# Side-chain swaps in a minibinder against CutA

The target is the divalent-cation tolerance protein CutA from a Planctomycetales bacterium.

Target sequence: MTEFIELTTTTASEQEARELAQLLVDQRLAACVHISGPIRSIYRWQGELCDAVEFHCSIKSLAAHAAQLMQLIRQAHSYDTPQIIVIPVTDCDPSYAQWWREQVAPDDSR

Starting binder sequence: GEEEYRNAFLARLITKLAKDGNEEMIKGVIRAAVKSEEDLEAIAAAFKDEEAKETFKRLYEEVKAQ

In silico complex, binder last:
């Protein structure tokens, strides 16, 4: 079981990605959220080939937060069936890991 | 604008959490995003579901009392 995870999701607009990102960081459920886009998404949905512009969120957090993150993102998301994927982080630089832990620690006054 | 979008985003999220009975998650959102009575009123105005709005206001008072 790895300590850190990257959780990914995609949103229909940059503004949605920004609001989601700020909420997660402000709750200390993510150390960092990278937003990239616009991206082009090609997929089949209900038998139709879809071609959409989306925004990708890469959310750095703890494996211990994964269930809470998935539930919150599922509920915050504008899509009925959002892409939400959890990827274990098998290793990272020790100084970066220390900073990461500090960002997702509960109610840190400094 | 961005503020109006944010208020609608939060109201929609809280409405969904309330319908699922996730009151502790709503309190987490409140602690992070609702810093004043002004924030409370602006977000409350964006609710479309009155029961969820009343749940939001009640939980705000509970968070404030802690």
């Amino acid at each position: 079981m790895t300590e850190f995870i990257e959780l990914t999701t995609t949103t229909a607009s940059e503004q949605e990605a920004r609001e989601l990102a700020q909420l997660l960081v402000d709750q200390r459920l993510a150390a960092c959220v990278h937003i990239s886009g616009p991206i082009r998404s090609i997929y089949r949905w209900q038998g139709e080939l879809c071609d959409a512009v989306e925004f990708h969120c890469s959310i750095k957090s703890l494996a211990a937060h994964a269930a809470q993150l998935m539930q919150l993102i599922r509920q915050a998301h504008s899509y009925d069936t959002p892409q939400i994927i959890v990827i274990p982080v098998t290793d990272c630089d020790p100084s970066y890991a220390q900073w990461w832990r500090e960002q997702v620690a509960p109610d840190d006054s400094r | 604008g961005e503020e109006e979008y944010r208020n609608a985003f939060l109201a929609r999220l809280i409405t969904k959490l309330a319908k699922d009975g996730n009151e502790e998650m709503i309190k987490g959102v409140i602690r992070a995003a609702v810093k004043s009575e002004e924030d409370l009123e602006a977000i409350a105005a964006a609710f479309k579901d009155e029961e969820a709005k009343e749940t939001f206001k009640r939980l705000y008072e509970e968070v404030k009392a802690q």

All structures and binding outcomes described here are computed, not measured.

## V29T + A32R

With V29T + A32R, the design comes out far behind the starting sequence in the prediction. On binder helix 2, Val29 only grazes target Leu23, Gln27 and Leu72, whereas Thr29 hydrogen-bonds to Gln27. Binder Arg32 keeps alanine's contacts with target Asp26 and Gln27 and adds a salt bridge to Asp107, but lies close to target Arg28. Charge repulsion, or a hydroxyl near the leucines, may outweigh the new bonds. The starting binder remains the parent sequence.

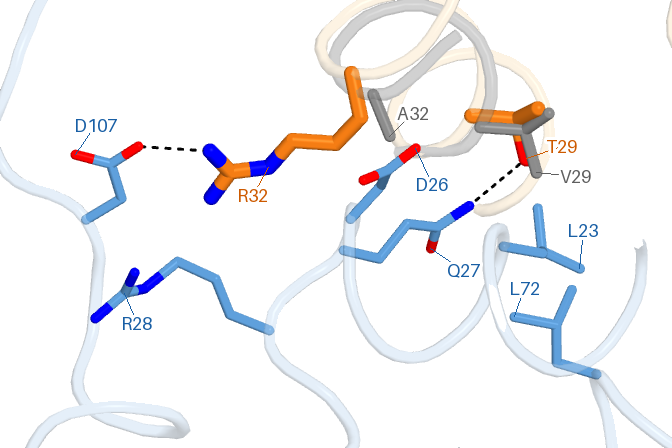
V29T + A32R near target Leu23, Gln27, Arg28 and Asp107, with old side chains gray, new ones orange and target residues blue. The close-ups each come from a single predicted structure, whose polar contacts are dashed; the discussion ignores those that don't recur across predictions.

## Y5V + R12T + L13K

Y5V + R12T + L13K is far less likely to bind, by the model, and has no reliable placement. In the parent's helix 1, Tyr5 rests against target Gln15, Glu16 and Glu19, Arg12 hydrogen-bonds to the backbone of target Ala76, and Leu13 meets target Leu72, Gln75 and Ala76. Valine and threonine may be too short, while lysine brings charge to a largely nonpolar patch.

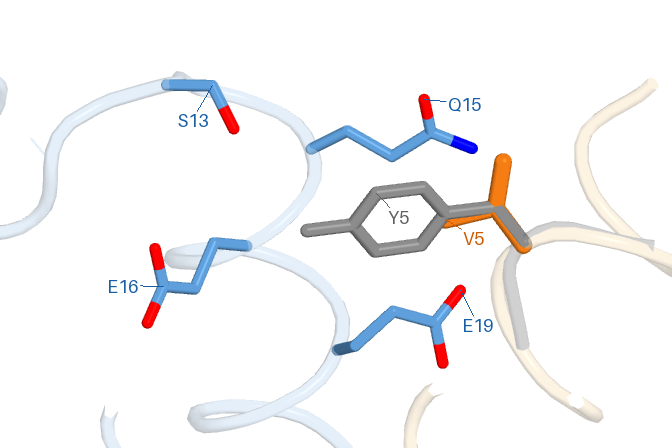
Y5V laid onto the parent's pose, beside target Gln15, Glu16 and Glu19.

## Y5F + L17Y + D20I

The prediction puts Y5F + L17Y + D20I far behind the parent sequence. Binder Leu17 originally lies against target Gln75, to which binder Asp20 hydrogen-bonds. Isoleucine cannot make that bond, tyrosine adds bulk next to it, and binder position 5 loses its hydroxyl. With the new arrangement uncertain, these are only possible causes.

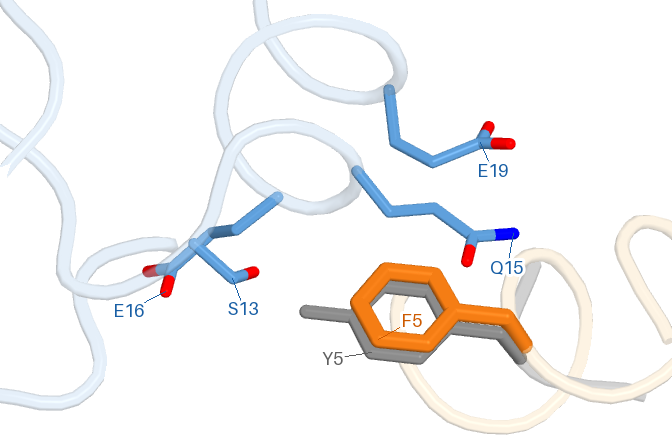
Y5F beside target Ser13, Gln15, Glu16 and Glu19.

## Y5R + D20L + M25N

Y5R + D20L + M25N also falls far behind in the prediction, without a dependable binding position. The binder gives up its Tyr5 ring, the Asp20 hydrogen bond to target Gln75, and the Met25 side chain that covers target Gln71 and Leu72. Short, polar asparagine is probably a poor partner for that leucine, though no swap is tested alone.

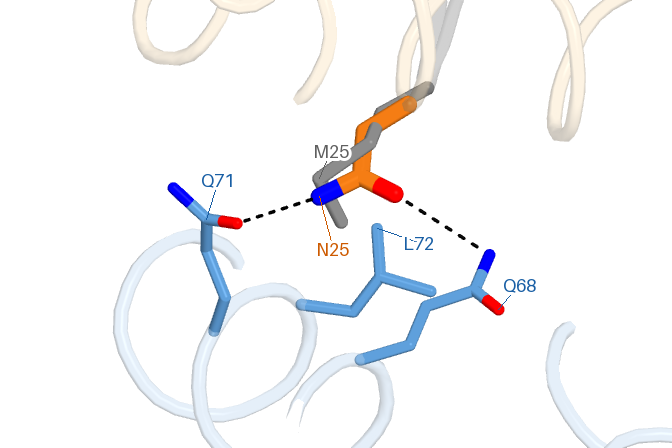
M25N beside target Gln68, Gln71 and Leu72.

## E2V + Y5F + L17M

By the model, E2V + Y5F + L17M is less likely to bind than the parent sequence. Binder Phe5 keeps the tyrosine's contacts, and Met17 reaches target Leu72 as binder Leu13 loses it. The clearest loss is the salt bridge from binder Glu2 to target Arg18: valine merely brushes target Gln15 and Glu19. That missing charge pair plausibly explains the setback.

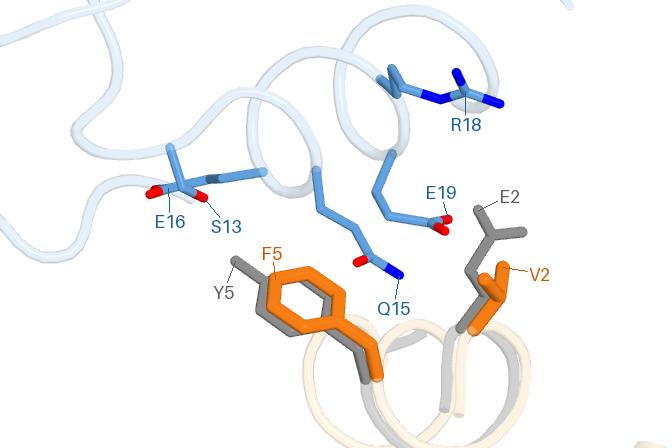
E2V and Y5F near target Gln15, Glu16, Arg18 and Glu19.

## R12A + L17F

The design carrying R12A + L17F comes out far behind in the prediction. Binder Ala12 cannot reproduce arginine's hydrogen bond to the backbone of target Ala76, and a rigid ring at position 17 may fit against target Gln75 less easily than leucine. The modelled complex is too uncertain to separate these ideas.

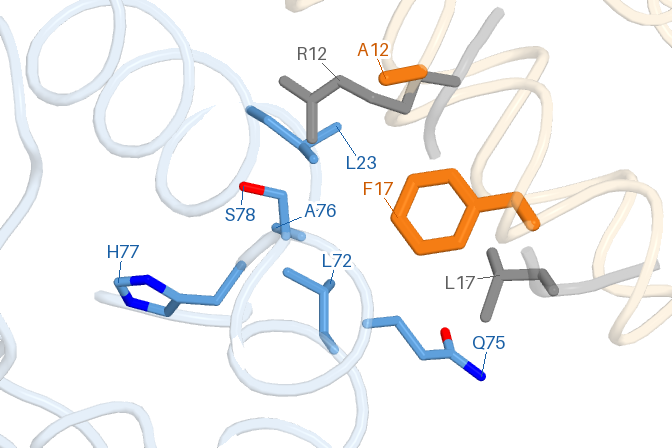
R12A + L17F near target Leu72, Gln75, Ala76 and His77.

## E2Q + L13K + L17F

E2Q + L13K + L17F makes binding far less likely, by the model, which cannot settle on a placement. Binder Gln2 lacks the charge that pairs with target Arg18, Lys13 replaces a leucine facing target Leu72 and Ala76, and Phe17 adds bulk by target Gln75. L13K and L17F each recur in designs that fare poorly, but always in company.

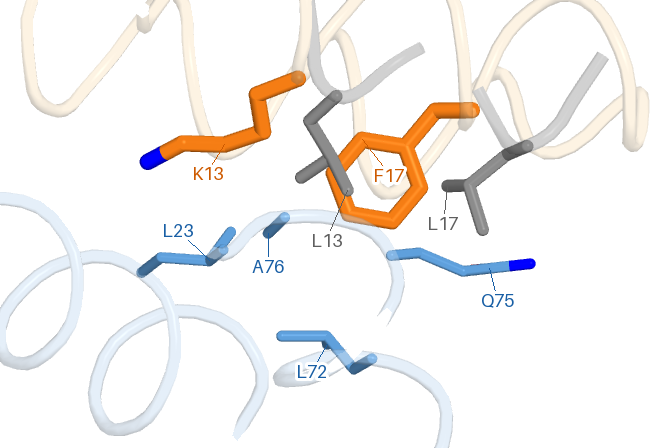
L13K and L17F near target Leu23, Leu72, Gln75 and Ala76.

## L17T + V29I + A32G

L17T + V29I + A32G comes out ahead in the prediction and becomes the parent sequence. Binder Thr17 hydrogen-bonds to target Gln75, where leucine only leaned on it. Ile29, one carbon larger than valine, turns a glancing touch into packing against target Leu23 and Leu72. Gly32 largely withdraws from target Asp26 and Gln27.

Other contacts shift too. Binder Phe9 and Leu13 both gain target Leu23 while losing Leu20 and Leu72, respectively; binder Lys16 gains a backbone hydrogen bond with target Gln75; and binder Tyr5 loses target Glu16. Matching a polar group to the glutamine and a larger hydrocarbon to the leucines probably helps, but the credit belongs to the swaps together.

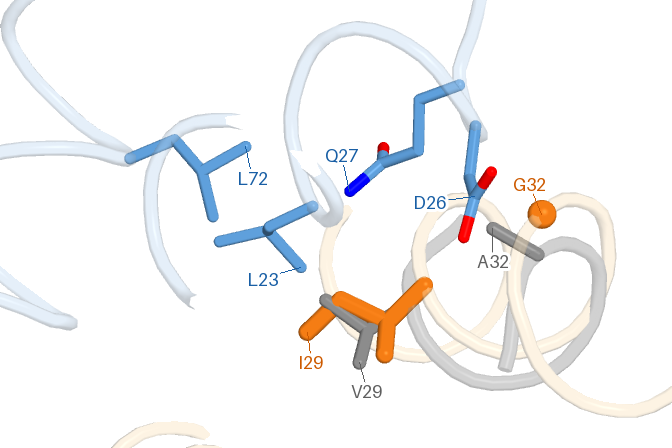
V29I and A32G near target Leu23, Asp26, Gln27 and Leu72.

## R6H + R12T

Adding R6H + R12T makes the design more likely to bind, by the model, and both swaps pass into the parent sequence. Binder Arg6 contacts target Glu19 and Gln22, forming a salt bridge with the glutamate; His6 lies against Glu19 and hydrogen-bonds to it. Binder Arg12 by now has no stable target contact, nor does Thr12, and Phe9 loses target Leu23. The contacts do not readily explain the gain.

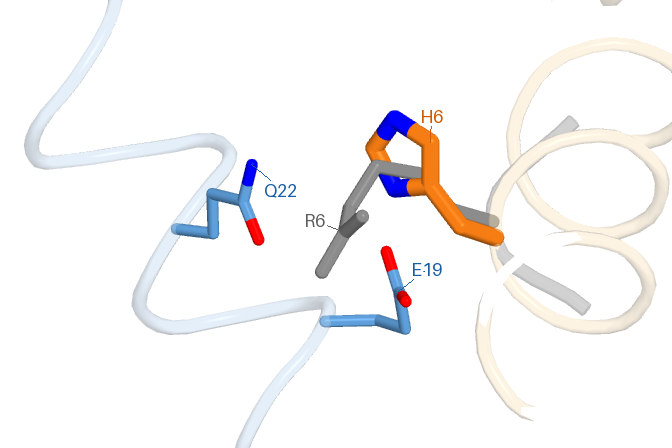
R6H beside target Glu19 and Gln22.

## H6N + G28L

H6N + G28L lands far behind this parent sequence in the prediction, with no trustworthy arrangement on the target. Asparagine may not reproduce the fit of binder His6 against target Glu19. On helix 2, Gly28 only skims target Gln27, and there may be little room for a leucine.

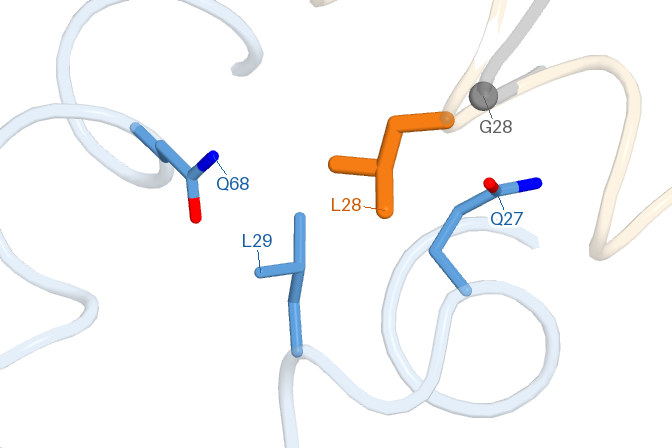
G28L near target Gln27, Leu29 and Gln68.

## F9I + I29L

The model rates F9I + I29L far less likely to bind and leaves its position unresolved. In the parent sequence, Phe9 sits against target Glu19 and Leu20, and Ile29 against target Leu23 and Leu72. Both replacements are still hydrophobic, which suggests that shape matters at one or both sites.

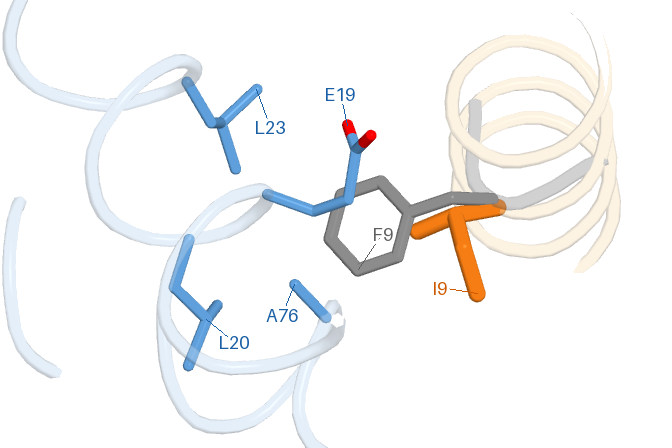
F9I laid onto the parent's pose, near target Glu19, Leu20, Leu23 and Ala76.

## H6R + L13I

H6R + L13I trails far behind in the prediction. Binder Arg6 regains its salt bridge to target Glu19 and hydrogen-bonds to Gln22, but Ile13 lacks leucine's contact with target Leu23. Despite gains elsewhere, target Gln75 loses hydrogen bonds from the binder's Lys16 backbone and Thr17, along with its contact with Met25. Isoleucine's branch near the backbone may shift the helix away from these interactions.

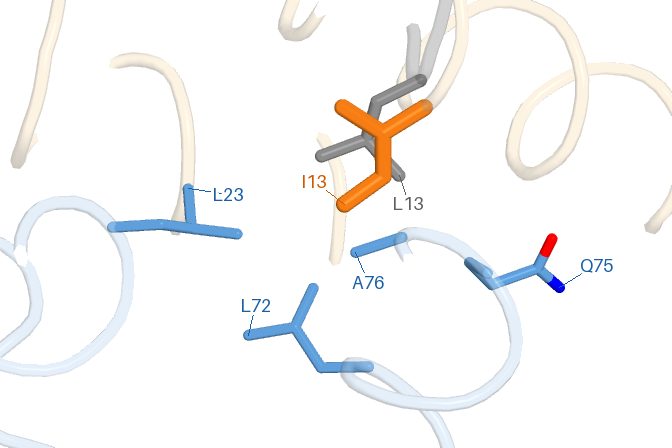
L13I among target Leu23, Leu72, Gln75 and Ala76.

## K16Y + G28P

With K16Y + G28P, binding is far less likely, by the model, and no clear complex emerges. Binder Lys16 normally lies along target Gln75 and hydrogen-bonds with it, a fit that tyrosine may not copy. Proline in place of binder Gly28, near target Gln27, could distort helix 2.

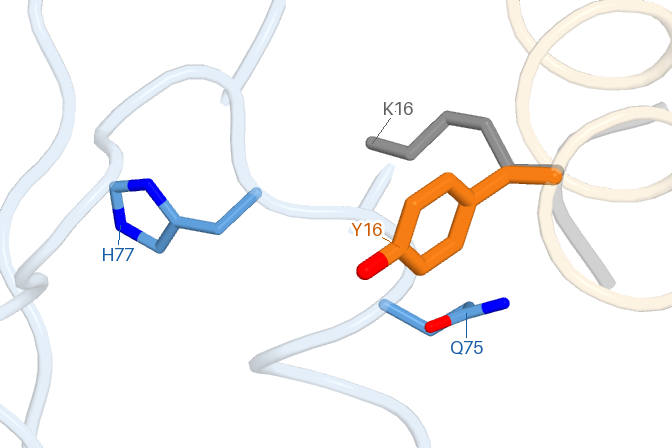
K16Y laid onto the parent's pose, beside target Gln75 and His77.

## H6R + T17L + M25L

The prediction places H6R + T17L + M25L far behind the parent sequence. Binder Arg6 touches target Glu19 and Gln22 without histidine's hydrogen bond, and Leu17 cannot keep threonine's bond to target Gln75. Leu25 trades target Gln75 for Gln68. Although some contacts appear elsewhere, binder Lys16 loses its backbone bond and Ile29 loses target Leu72. A looser hold around Gln75 is again a plausible cause.

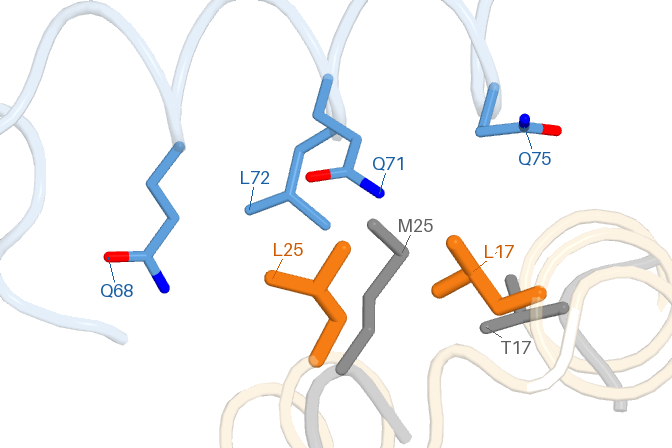
T17L and M25L near target Gln68, Gln71, Leu72 and Gln75.

## K16Q + G28A

K16Q + G28A is far less likely to bind, by the model, and cannot be placed with confidence. Glutamine may not match the fit of binder Lys16 along target Gln75. Alternatively, even a methyl group at binder position 28 may crowd the approach to target Gln27.

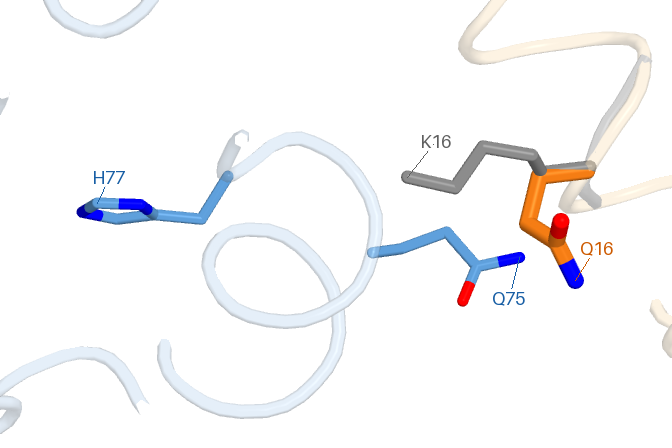
K16Q laid onto the parent's pose, beside target Gln75 and His77.

## K16N + G28E

The design with K16N + G28E comes out far behind in the prediction. Binder Glu28 forms a salt bridge to target Arg110, unavailable to glycine. Of lysine's interactions, however, Asn16 keeps only the hydrogen bond to the backbone of target Gln75, which also loses its bond to binder Thr17 and its contact with Met25. The new charge pair apparently does not compensate.

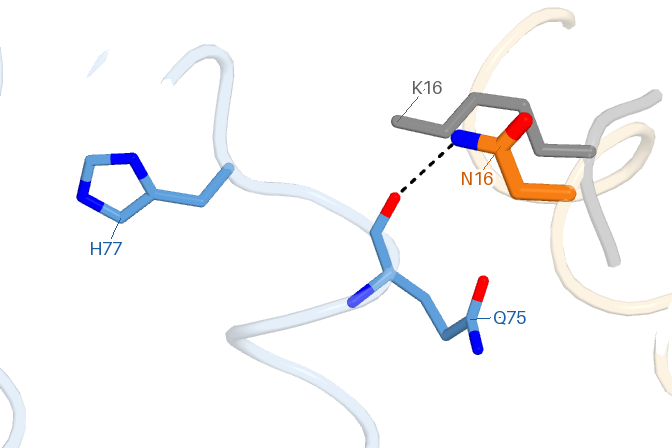
K16N beside target Gln75 and His77.

## E2M + H6N + D20G

By the model, E2M + H6N + D20G is far less likely to bind. Each swap removes a polar link: binder Met2 loses the salt bridge to target Arg18, Asn6 the hydrogen bond to target Glu19, and Gly20 the one to target Gln75. Binder Lys16 also stops resting against Gln75. Together these losses probably outweigh the new reach of binder Phe9 to target Leu23 and Ala76.

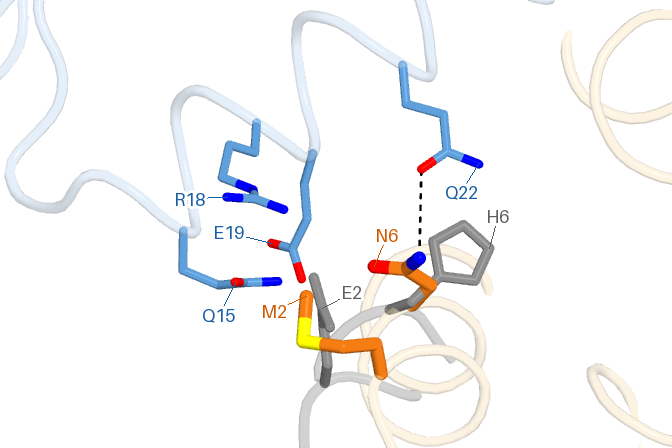
E2M and H6N near target Gln15, Arg18, Glu19 and Gln22.

## F9N + D20L + N22W

F9N + D20L + N22W falls far behind in the prediction, its placement uncertain. Binder Asn9 removes the ring that meets target Glu19 and Leu20, and D20L removes a hydrogen-bond partner for target Gln75. In the binder's loop, bulky Trp22 replaces an asparagine that scarcely reaches target Gln71. Any of these could contribute.

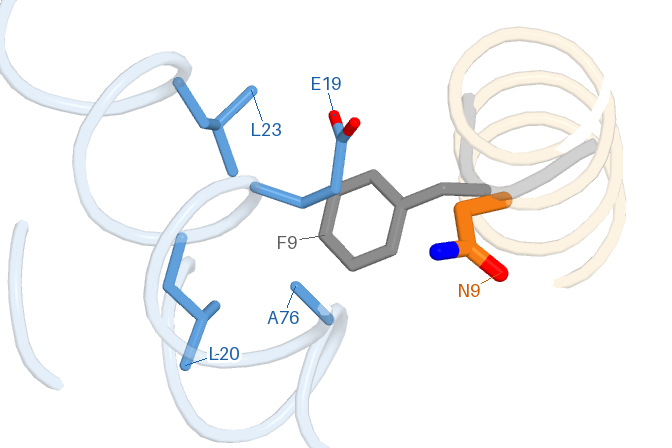
F9N laid onto the parent's pose, near target Glu19, Leu20, Leu23 and Ala76.

## R6H + R12T + L17T + V29I + A32G

The best design carries R6H + R12T + L17T + V29I + A32G. It comes out far ahead of the starting sequence in the prediction, with a confidently modelled interface.

Final binder sequence: GEEEYHNAFLATLITKTAKDGNEEMIKGIIRGAVKSEEDLEAIAAAFKDEEAKETFKRLYEEVKAQ

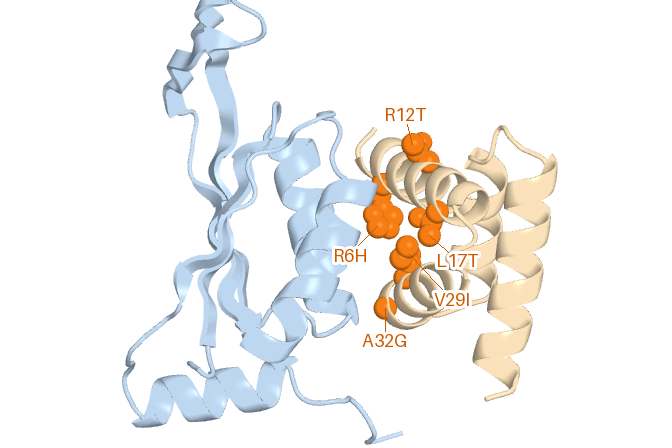
The final complex, with the target pale blue, the binder pale orange and side chains that differ from the start as orange spheres.

The predictions favor a binder with a hydrophobic center: Phe9 against target Leu20, Leu13 against target Leu23 and Ala76, Met25 against target Leu72, and Ile29 spanning target Leu23 and Leu72. Polar groups flank it. On one side, binder Lys16, Thr17 and Asp20 hydrogen-bond with target Gln75. On the other, acidic binder Glu2 pairs with target Arg18, while the binder's aromatic Tyr5 and hydrogen-bonding His6 meet target Glu19.

The predictions disfavor designs that put lysine at binder position 13, a large ring at 17, or arginine at 32 beside target Arg28. They also go against designs that replace binder Phe9, Lys16 or Gly28, or thin out the bonds around target Gln75, even when a new salt bridge forms elsewhere. Because every swap comes with others, these preferences are inferences from combinations.